# An antibody interface with F420H2 oxidase, mutation by mutation

The starting design was an antibody Fv modelled against coenzyme F420H2 oxidase (FprA) from Methanobrevibacter arboriphilus.

Target sequence: VTIVYDTMHYSTQKMAHEIAEGIMAEGYDVEMFFLHEDERSEIVKSILDSKAIAIGAPTINDEPYPSIGDLMYYLKGLRFERTGIKRKAVTFGSMGGKGGTPASLGKDLGEYGFDVVDTCEVYYVPDEEENKACFKLGQKLVEEAKKI

Starting design: VH: QVQLVQSGAEVKKPGASVKVSCKASGYTFTHYYIHWVRQAPGQGLEWMGKINPSVGSTKYAPRLQDRVTMTRDTSTSTVYMELSSLRSEDTAVYYCARVYYMGSGFDYWGQGTTVTVSS VL: DVVMTQSPLSLPVTLGQPASISCKSSQSLVETYGPTYLNWFQQRPGQSPRRLIYVVSNLDSGVPDRFSGSGSGTDFTLKISRVEAEDVGVYYCMQGTHQPYTFGQGTRLEIK

Computed backbone of the complex, before any changes:
Amino acid sequence: VTIVYDTMHYSTQKMAHEIAEGIMAEGYDVEMFFLHEDERSEIVKSILDSKAIAIGAPTINDEPYPSIGDLMYYLKGLRFERTGIKRKAVTFGSMGGKGGTPASLGKDLGEYGFDVVDTCEVYYVPDEEENKACFKLGQKLVEEAKKI
Amino acid sequence: QVQLVQSGAEVKKPGASVKVSCKASGYTFTHYYIHWVRQAPGQGLEWMGKINPSVGSTKYAPRLQDRVTMTRDTSTSTVYMELSSLRSEDTAVYYCARVYYMGSGFDYWGQGTTVTVSS
Amino acid sequence: DVVMTQSPLSLPVTLGQPASISCKSSQSLVETYGPTYLNWFQQRPGQSPRRLIYVVSNLDSGVPDRFSGSGSGTDFTLKISRVEAEDVGVYYCMQGTHQPYTFGQGTRLEIK
């Protein structure tokens, strides 16, 4: 399972970590990438080798963070709908205003050939219940991926 | 509690290699990048590179990239830094350090490993 | 590489008096949508570095509030409002915006 995220604040990182904990609790390894720290070629390679992905970003001015937009554009060009495998996906993110980034990313991933099984969005910093929801989201992603 | 525990001091001859270990405990090893920073005697700090322990991918300072290799072992929660073709100017204290969040610096440091390169 | 320049390099200070350390970067550390990753470290004699301040002005856990950070763009400052004996050591700024990460050359703080 591949987790890719970007963030302006540590909130999206906390969500990514909780999703990863949920995946690992199901006995699966996680390859986790931070867009500002990792090379795009390594990220794309991991996604191509995976049946399940989680993509997260904060919302800025009611739009996704620009670096995640560059990744999404690249994924669009790879034509995942032609691979014969409908990979599972979840999206997540934090917001300080209107929000909507996880839903927007999910819509785009669906158009790119992913089966988006759920999304998770929090206001500012996830509370304890929201952390548990992210953990369960990781578990759900693995359960859906096993059906492939 | 977060701890980074490094291997002991090394004395090496020019041309040799050294491999320093850094064992992490108190947190989920694969969640945080580990960086290496060195400090020559009486000198400032020099960033050497980083490793993503989740996947093993690395990025090295350009000055060192031909001689440094970083690896990790997730089963022991340990990262390794190997520096080859040692020179006297590589004499330094080598630190591993954890990055909590992006470029916000290093929240936990290892105790340091002194590497002495002498003829 | 981004060059980080500290001044002064040697800072003798009378106990109880303020101290100020300047750090200047060769390139702007401003990002359009991200934090300015300018950090400060203290290294006491014989010890590993310790982070004091991250992202310009945020005090790390356990750091006394007599320490403060400020600045933007290329010019940053660490201030100690009243220097105590335990503050002796070398202070480094570090930028984490551009890789390779780079440190200032260090400022040695000593009690007169």

All structures and binding effects described here were predicted by computer, and none was measured at the bench. Residues are numbered sequentially along each chain, without an antibody numbering scheme.

The heavy chain supplied most of the interface. Its CDR-H1 loop met the target helix bearing His17 and Glu21, CDR-H2 lay along the strand from Val30 to Phe34, and CDR-H3 reached the stretch from Thr7 to Gln13. Both antibody chains converged on an acidic target loop containing Glu37 and Asp38. Each trial modified the working design, meaning the best variant up to that point.

## The helix and the strand edge

Trial 1 put arginine in place of heavy-chain His31 and tryptophan in place of light-chain Pro35. The pair was predicted to impair binding severely. His31 had rested against target His17 and Met32 and hydrogen-bonded to Glu21, while Pro35 had only grazed target Met8. The variant could not be placed reliably on the target. Either larger side chain may have crowded the interface.

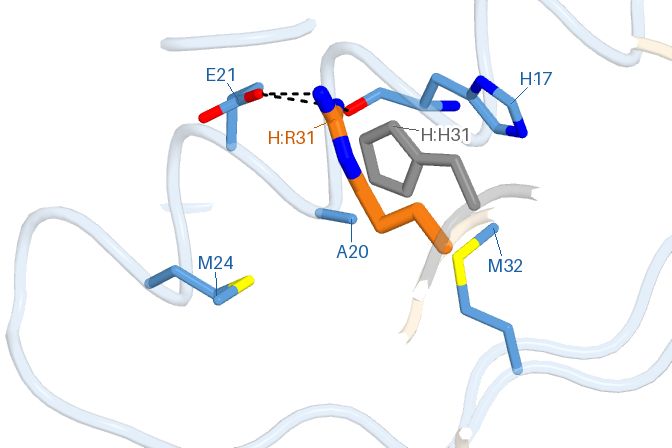
Arginine in place of heavy-chain His31 near target His17, Glu21 and Met32, with the old side chain gray, the new one orange and target residues blue. Dashes in these pictures mark polar contacts in a single prediction; the description keeps to bonds found in a majority of the models.

Trial 2, with isoleucine in place of heavy-chain Ser54 and leucine in place of heavy-chain Tyr101, underperformed in silico by a wide margin. Ser54 had hydrogen-bonded to the target backbone at Val30 and Met32. Tyr101 had done so at Met8 and His9 while lying against Thr7, His9 and Tyr10. No dependable pose emerged. Both mutations removed a hydroxyl group, which plausibly left target backbone groups without partners.

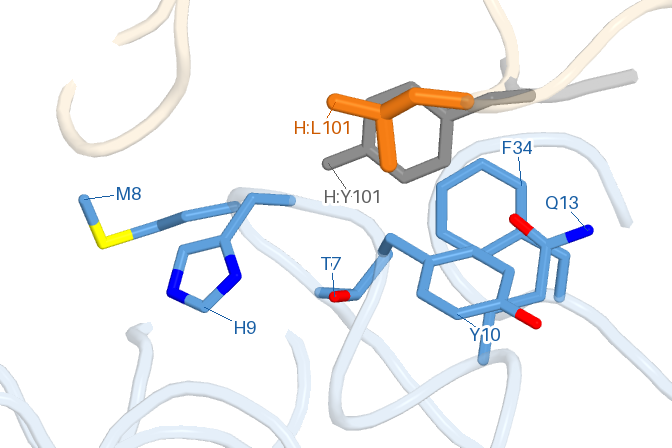
Leucine in place of heavy-chain Tyr101, with target Thr7, Met8, His9 and Tyr10.

## The acidic loop and the helix

Trial 3 tested leucine in place of heavy-chain Lys50, a mutation expected to reduce affinity. The lysine had formed a salt bridge with target Glu37 and a hydrogen bond to its backbone. A leucine side chain can do neither, and the variant's placement was uncertain. This single mutation suggested that position 50 needed a polar, probably positive, group.

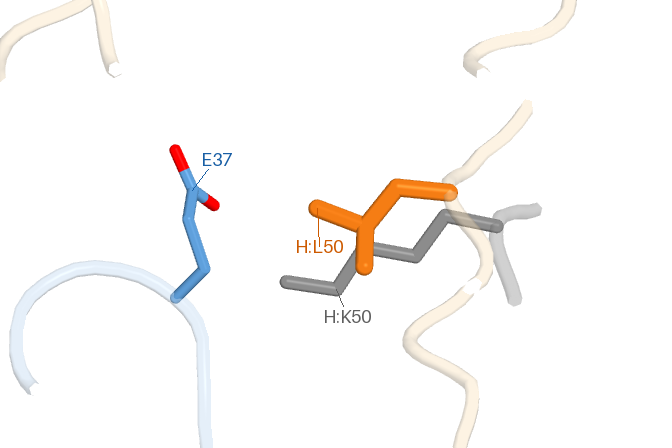
Leucine in place of heavy-chain Lys50, with target Glu37.

Trial 4 combined arginine in place of heavy-chain Lys50, serine in place of light-chain Thr32 and lysine in place of light-chain Pro35. Together they were predicted to improve binding. Arg50 preserved the bonds to target Glu37 and added a salt bridge to Asp38, as its broad guanidinium group allows. Ser32 merely brushed target His36, and Lys35 brushed Met8 and His9. Elsewhere, light-chain Tyr33 settled against target Met8, while heavy-chain His31 left Met32. The added salt bridge was a likely contributor, though not tested alone. All three mutations entered the working design.

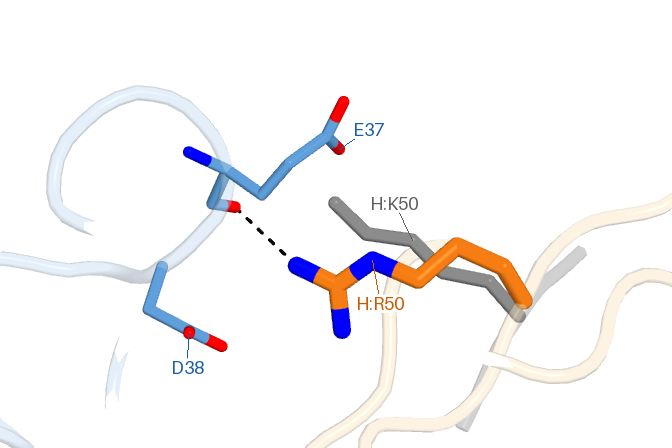
Arginine in place of heavy-chain Lys50, with target Glu37 and Asp38.

Trial 5 introduced lysine in place of heavy-chain His31 and tyrosine in place of heavy-chain Met102, and was inferior by the score. Lys31 formed a salt bridge with target Glu21, and Tyr102 traded contact with target Thr7 for Glu37. However, heavy-chain Tyr33 lost its packing and hydrogen bond with target Phe34, and heavy-chain Ser54 lost its bond to the Val30 backbone. Those losses along the strand may have outweighed the gains.

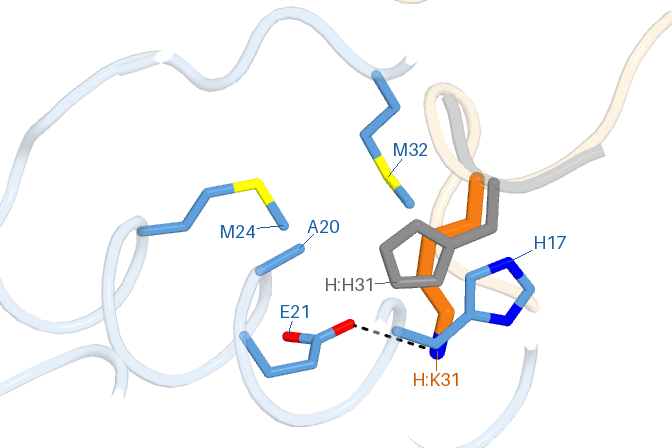
Lysine in place of heavy-chain His31, with target His17, Glu21 and Met32.

In trial 6, glutamine in place of heavy-chain His31 and lysine in place of heavy-chain Arg50 were predicted to destabilize the complex greatly. No trustworthy pose showed what became of the histidine's contacts with target His17 and Glu21, or the arginine's with Glu37 and Asp38. Lys50 had been compatible with the starting pose, so losing the histidine ring was a reasonable suspect, but the effects were not separated.

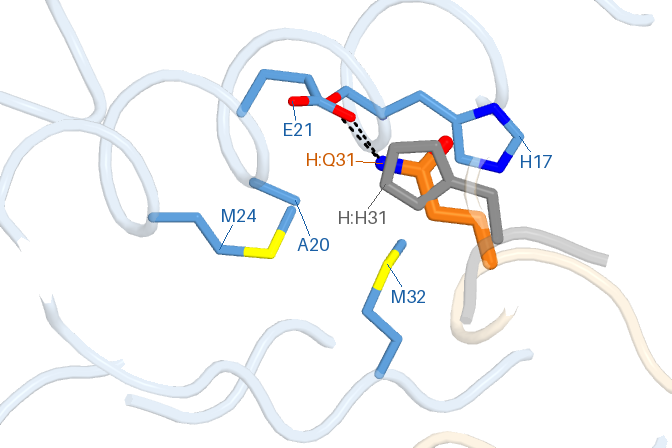
Glutamine in place of heavy-chain His31, with target His17, Glu21 and Met32.

## Around target His36, Glu37 and Tyr65

Trial 7 put tryptophan in place of heavy-chain Met102 and tyrosine in place of light-chain Glu31. This combination was expected to enhance affinity. Met102 had touched target Thr7, Phe34 and His36. Trp102 covered Phe34, His36 and Glu37 and hydrogen-bonded to Glu37. Light-chain Glu31 had scarcely reached target His36, whereas Tyr31 lay against it and formed a hydrogen bond. Aromatic rings bearing polar groups seemed to suit this patch, and both mutations were carried forward.

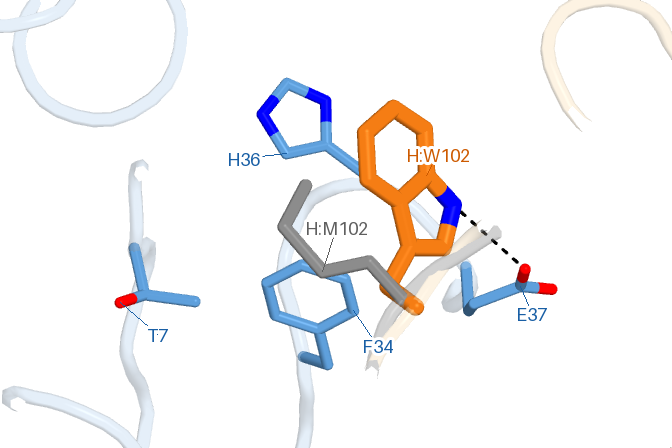
Tryptophan in place of heavy-chain Met102, with target Thr7, Phe34, His36 and Glu37.

Trial 8, with phenylalanine in place of heavy-chain Trp102 and valine in place of light-chain Tyr33, performed about as well in silico as the working design. Phe102 retained the packing but lacked the hydrogen bond to target Glu37. Val33 still met target Met8, Ile60 and Tyr65, and also reached Pro66. Either both sites tolerated smaller hydrophobic groups or gains offset losses. Neither mutation was kept.

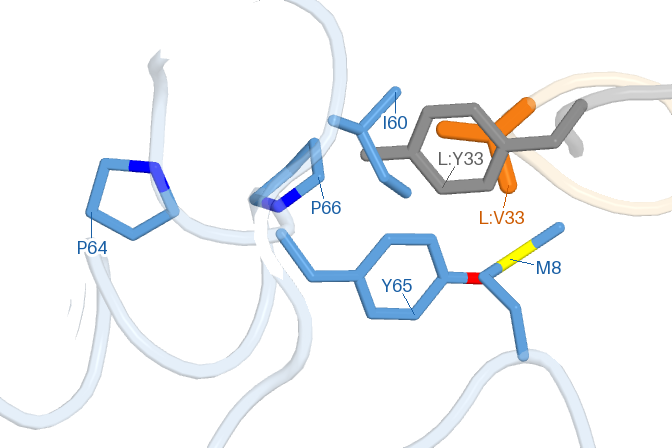
Valine in place of light-chain Tyr33, with target Met8, Ile60, Tyr65 and Pro66.

Trial 9 tested glutamine in place of heavy-chain Arg50, which was predicted to impair binding. Gln50 hydrogen-bonded to both the side chain and backbone of target Glu37, but the salt bridges to Glu37 and Asp38 disappeared. Read alongside the leucine result, this implied that polarity alone could not replace positive charge here.

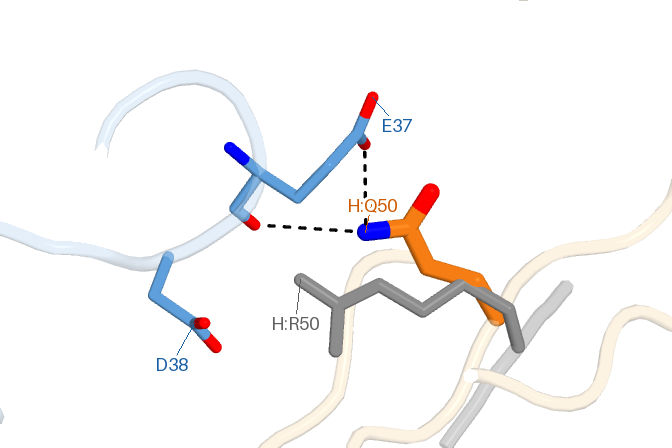
Glutamine in place of heavy-chain Arg50, with target Glu37 and Asp38.

## Where the strand meets the acidic loop

Trial 10 paired aspartate in place of heavy-chain Asn52 with glutamate in place of light-chain Tyr31, and was far inferior by the score. Asn52 had hydrogen-bonded to target Asp38 and the Met32 backbone, and Tyr31 had engaged target His36. The model gave no reliable arrangement for the variant. Both mutations added negative charge near an acidic surface, making repulsion a plausible cause.

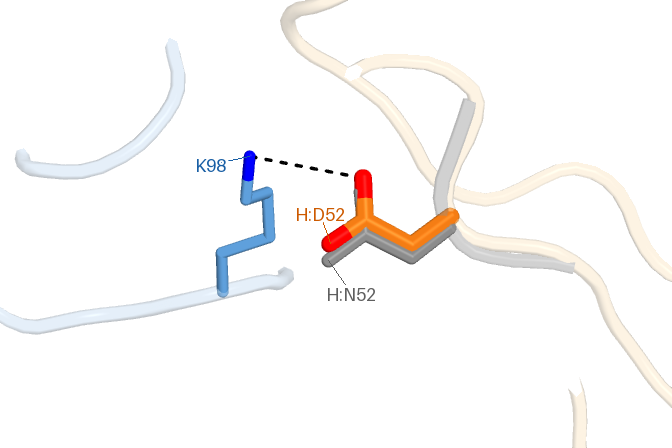
Aspartate in place of heavy-chain Asn52, with the previous binder overlaid on the new pose and target Lys98 drawn.

Trial 11 used alanine in place of heavy-chain Val55 and arginine in place of light-chain Gln99. These were predicted to stabilize the complex. Ala55 touched target Glu31 and Phe33, as valine had, while Arg99 turned a hydrogen bond with target Glu37 into a salt bridge. Heavy-chain His31 gained packing against target Glu21 and Met32, although some contacts lapsed, including the bond from heavy-chain Ser57 to target Asp38. Better charge matching may have helped, but neither mutation was isolated. Both joined the working design.

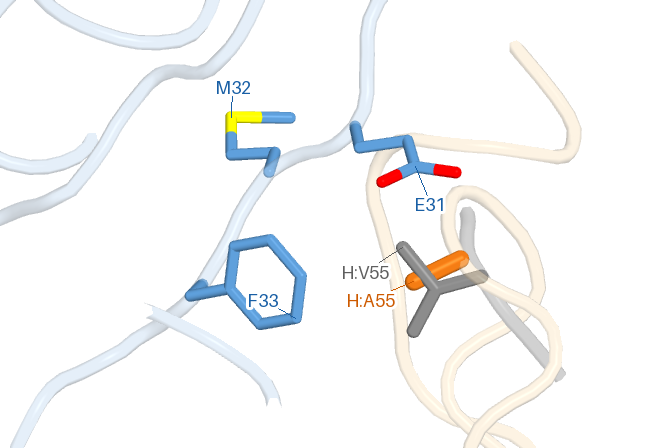
Alanine in place of heavy-chain Val55, with target Glu31, Met32 and Phe33.

In trial 12, aspartate in place of heavy-chain Asn52, now alone, was expected to reduce affinity sharply. The pose was again unresolved, so this mutation sufficed for a large predicted loss. Aspartate resembles asparagine in shape, but it lacks the amide's hydrogen-bond donor and would probably repel target Asp38, the asparagine's partner.

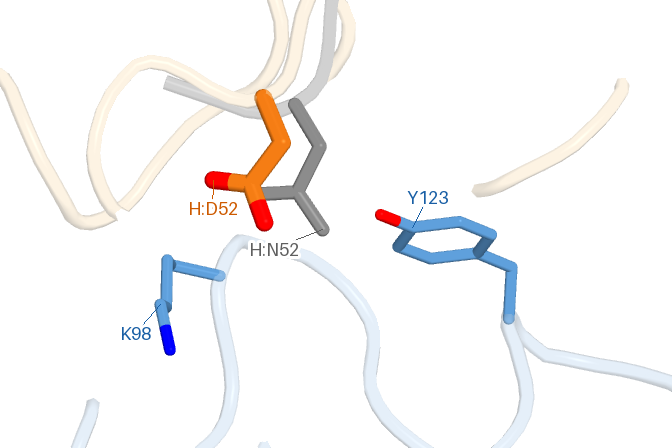
Aspartate in place of heavy-chain Asn52, with the previous binder overlaid on the new pose and target Lys98 and Tyr123 drawn.

Trial 13 put lysine in place of heavy-chain Ala55 and glutamine in place of light-chain Lys35. The variant greatly underperformed in silico. Lys55 stayed against target Glu31 and Phe33 and added a salt bridge to that glutamate. Gln35 hydrogen-bonded to target His9 and the Met8 backbone, which the lysine had only skimmed. These apparently favorable contacts did not explain the result.

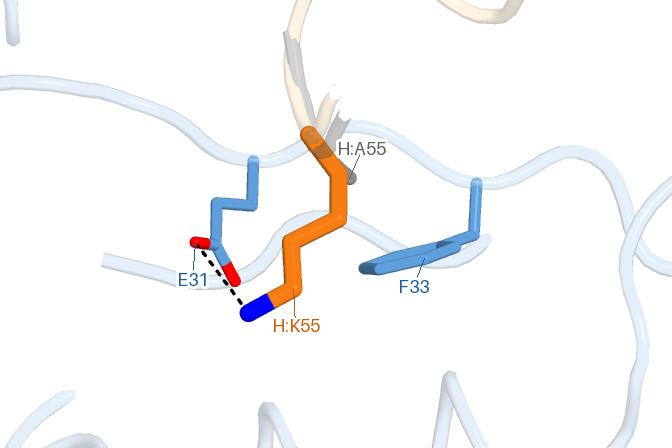
Lysine in place of heavy-chain Ala55, with target Glu31 and Phe33.

Trial 14 combined valine in place of heavy-chain Tyr33, tyrosine in place of heavy-chain Lys59 and glutamine in place of light-chain Tyr31. The set was predicted to impair binding heavily. Tyr33 had spanned target Phe34, Glu37 and Asp38, whereas valine made no lasting contact. Tyr59 gave up the lysine's salt bridge to target Glu39 and its bond to the Glu37 backbone, and Gln31 hardly reached target His36. Heavy-chain Trp102 and light-chain Arg99 also lost their bonds to Glu37. The damage appeared to spread across the acidic loop, and the working design stayed unchanged.

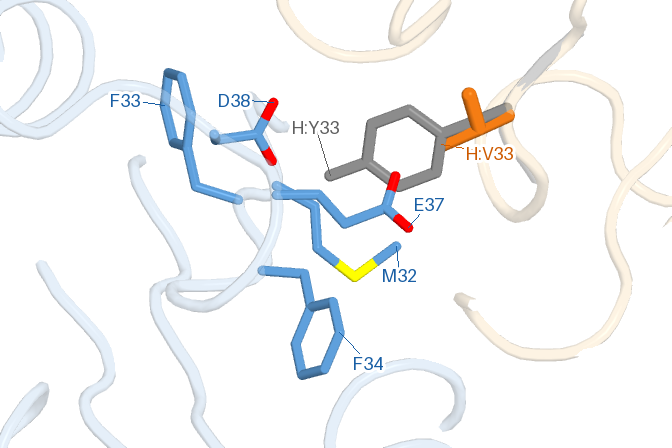
Valine in place of heavy-chain Tyr33, with target Phe34, Glu37 and Asp38.

## The whole interface

The best design came from trial 11 and far outperformed the start in silico. It carried heavy-chain Arg50, Ala55 and Trp102, together with light-chain Tyr31, Ser32, Lys35 and Arg99, and its interface was predicted with confidence.

Final design: VH: QVQLVQSGAEVKKPGASVKVSCKASGYTFTHYYIHWVRQAPGQGLEWMGRINPSAGSTKYAPRLQDRVTMTRDTSTSTVYMELSSLRSEDTAVYYCARVYYWGSGFDYWGQGTTVTVSS VL: DVVMTQSPLSLPVTLGQPASISCKSSQSLVYSYGKTYLNWFQQRPGQSPRRLIYVVSNLDSGVPDRFSGSGSGTDFTLKISRVEAEDVGVYYCMQGTHRPYTFGQGTRLEIK

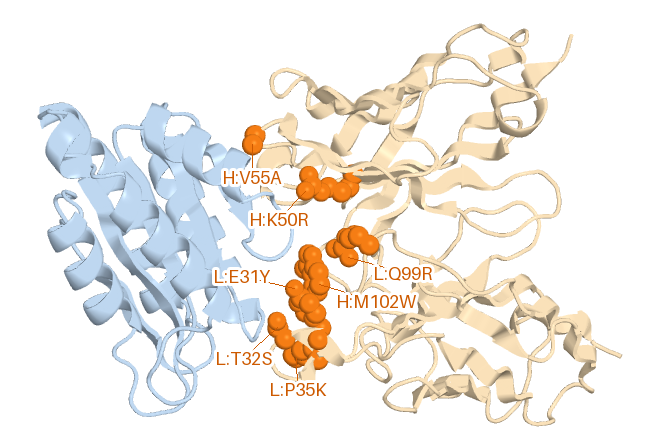
The final complex, with the target pale blue, the binder pale orange and side chains that differ from the start shown as orange spheres.

The predictions favored positive charge facing target Glu37, Asp38 and Glu39. The evidence was clearest at heavy-chain position 50, with light-chain Arg99 and heavy-chain Lys59 fitting the same pattern. They also favored aromatic side chains around target Phe34 and His36, supplied by heavy-chain Tyr33 and Trp102 and light-chain Tyr31. The preferred designs kept neutral hydrogen-bonding residues at heavy-chain positions 52 and 54, a small hydrophobic residue at 55, histidine at 31 and tyrosine at 101. Apart from positions 50 and 52, these preferences rested on combined mutations.

The predictions argued most directly against leucine or glutamine at heavy-chain position 50 and aspartate at 52. They also gave no support to adding positive charge indiscriminately: variants with lysine at heavy-chain position 31 or 55 gained a modelled salt bridge and still underperformed.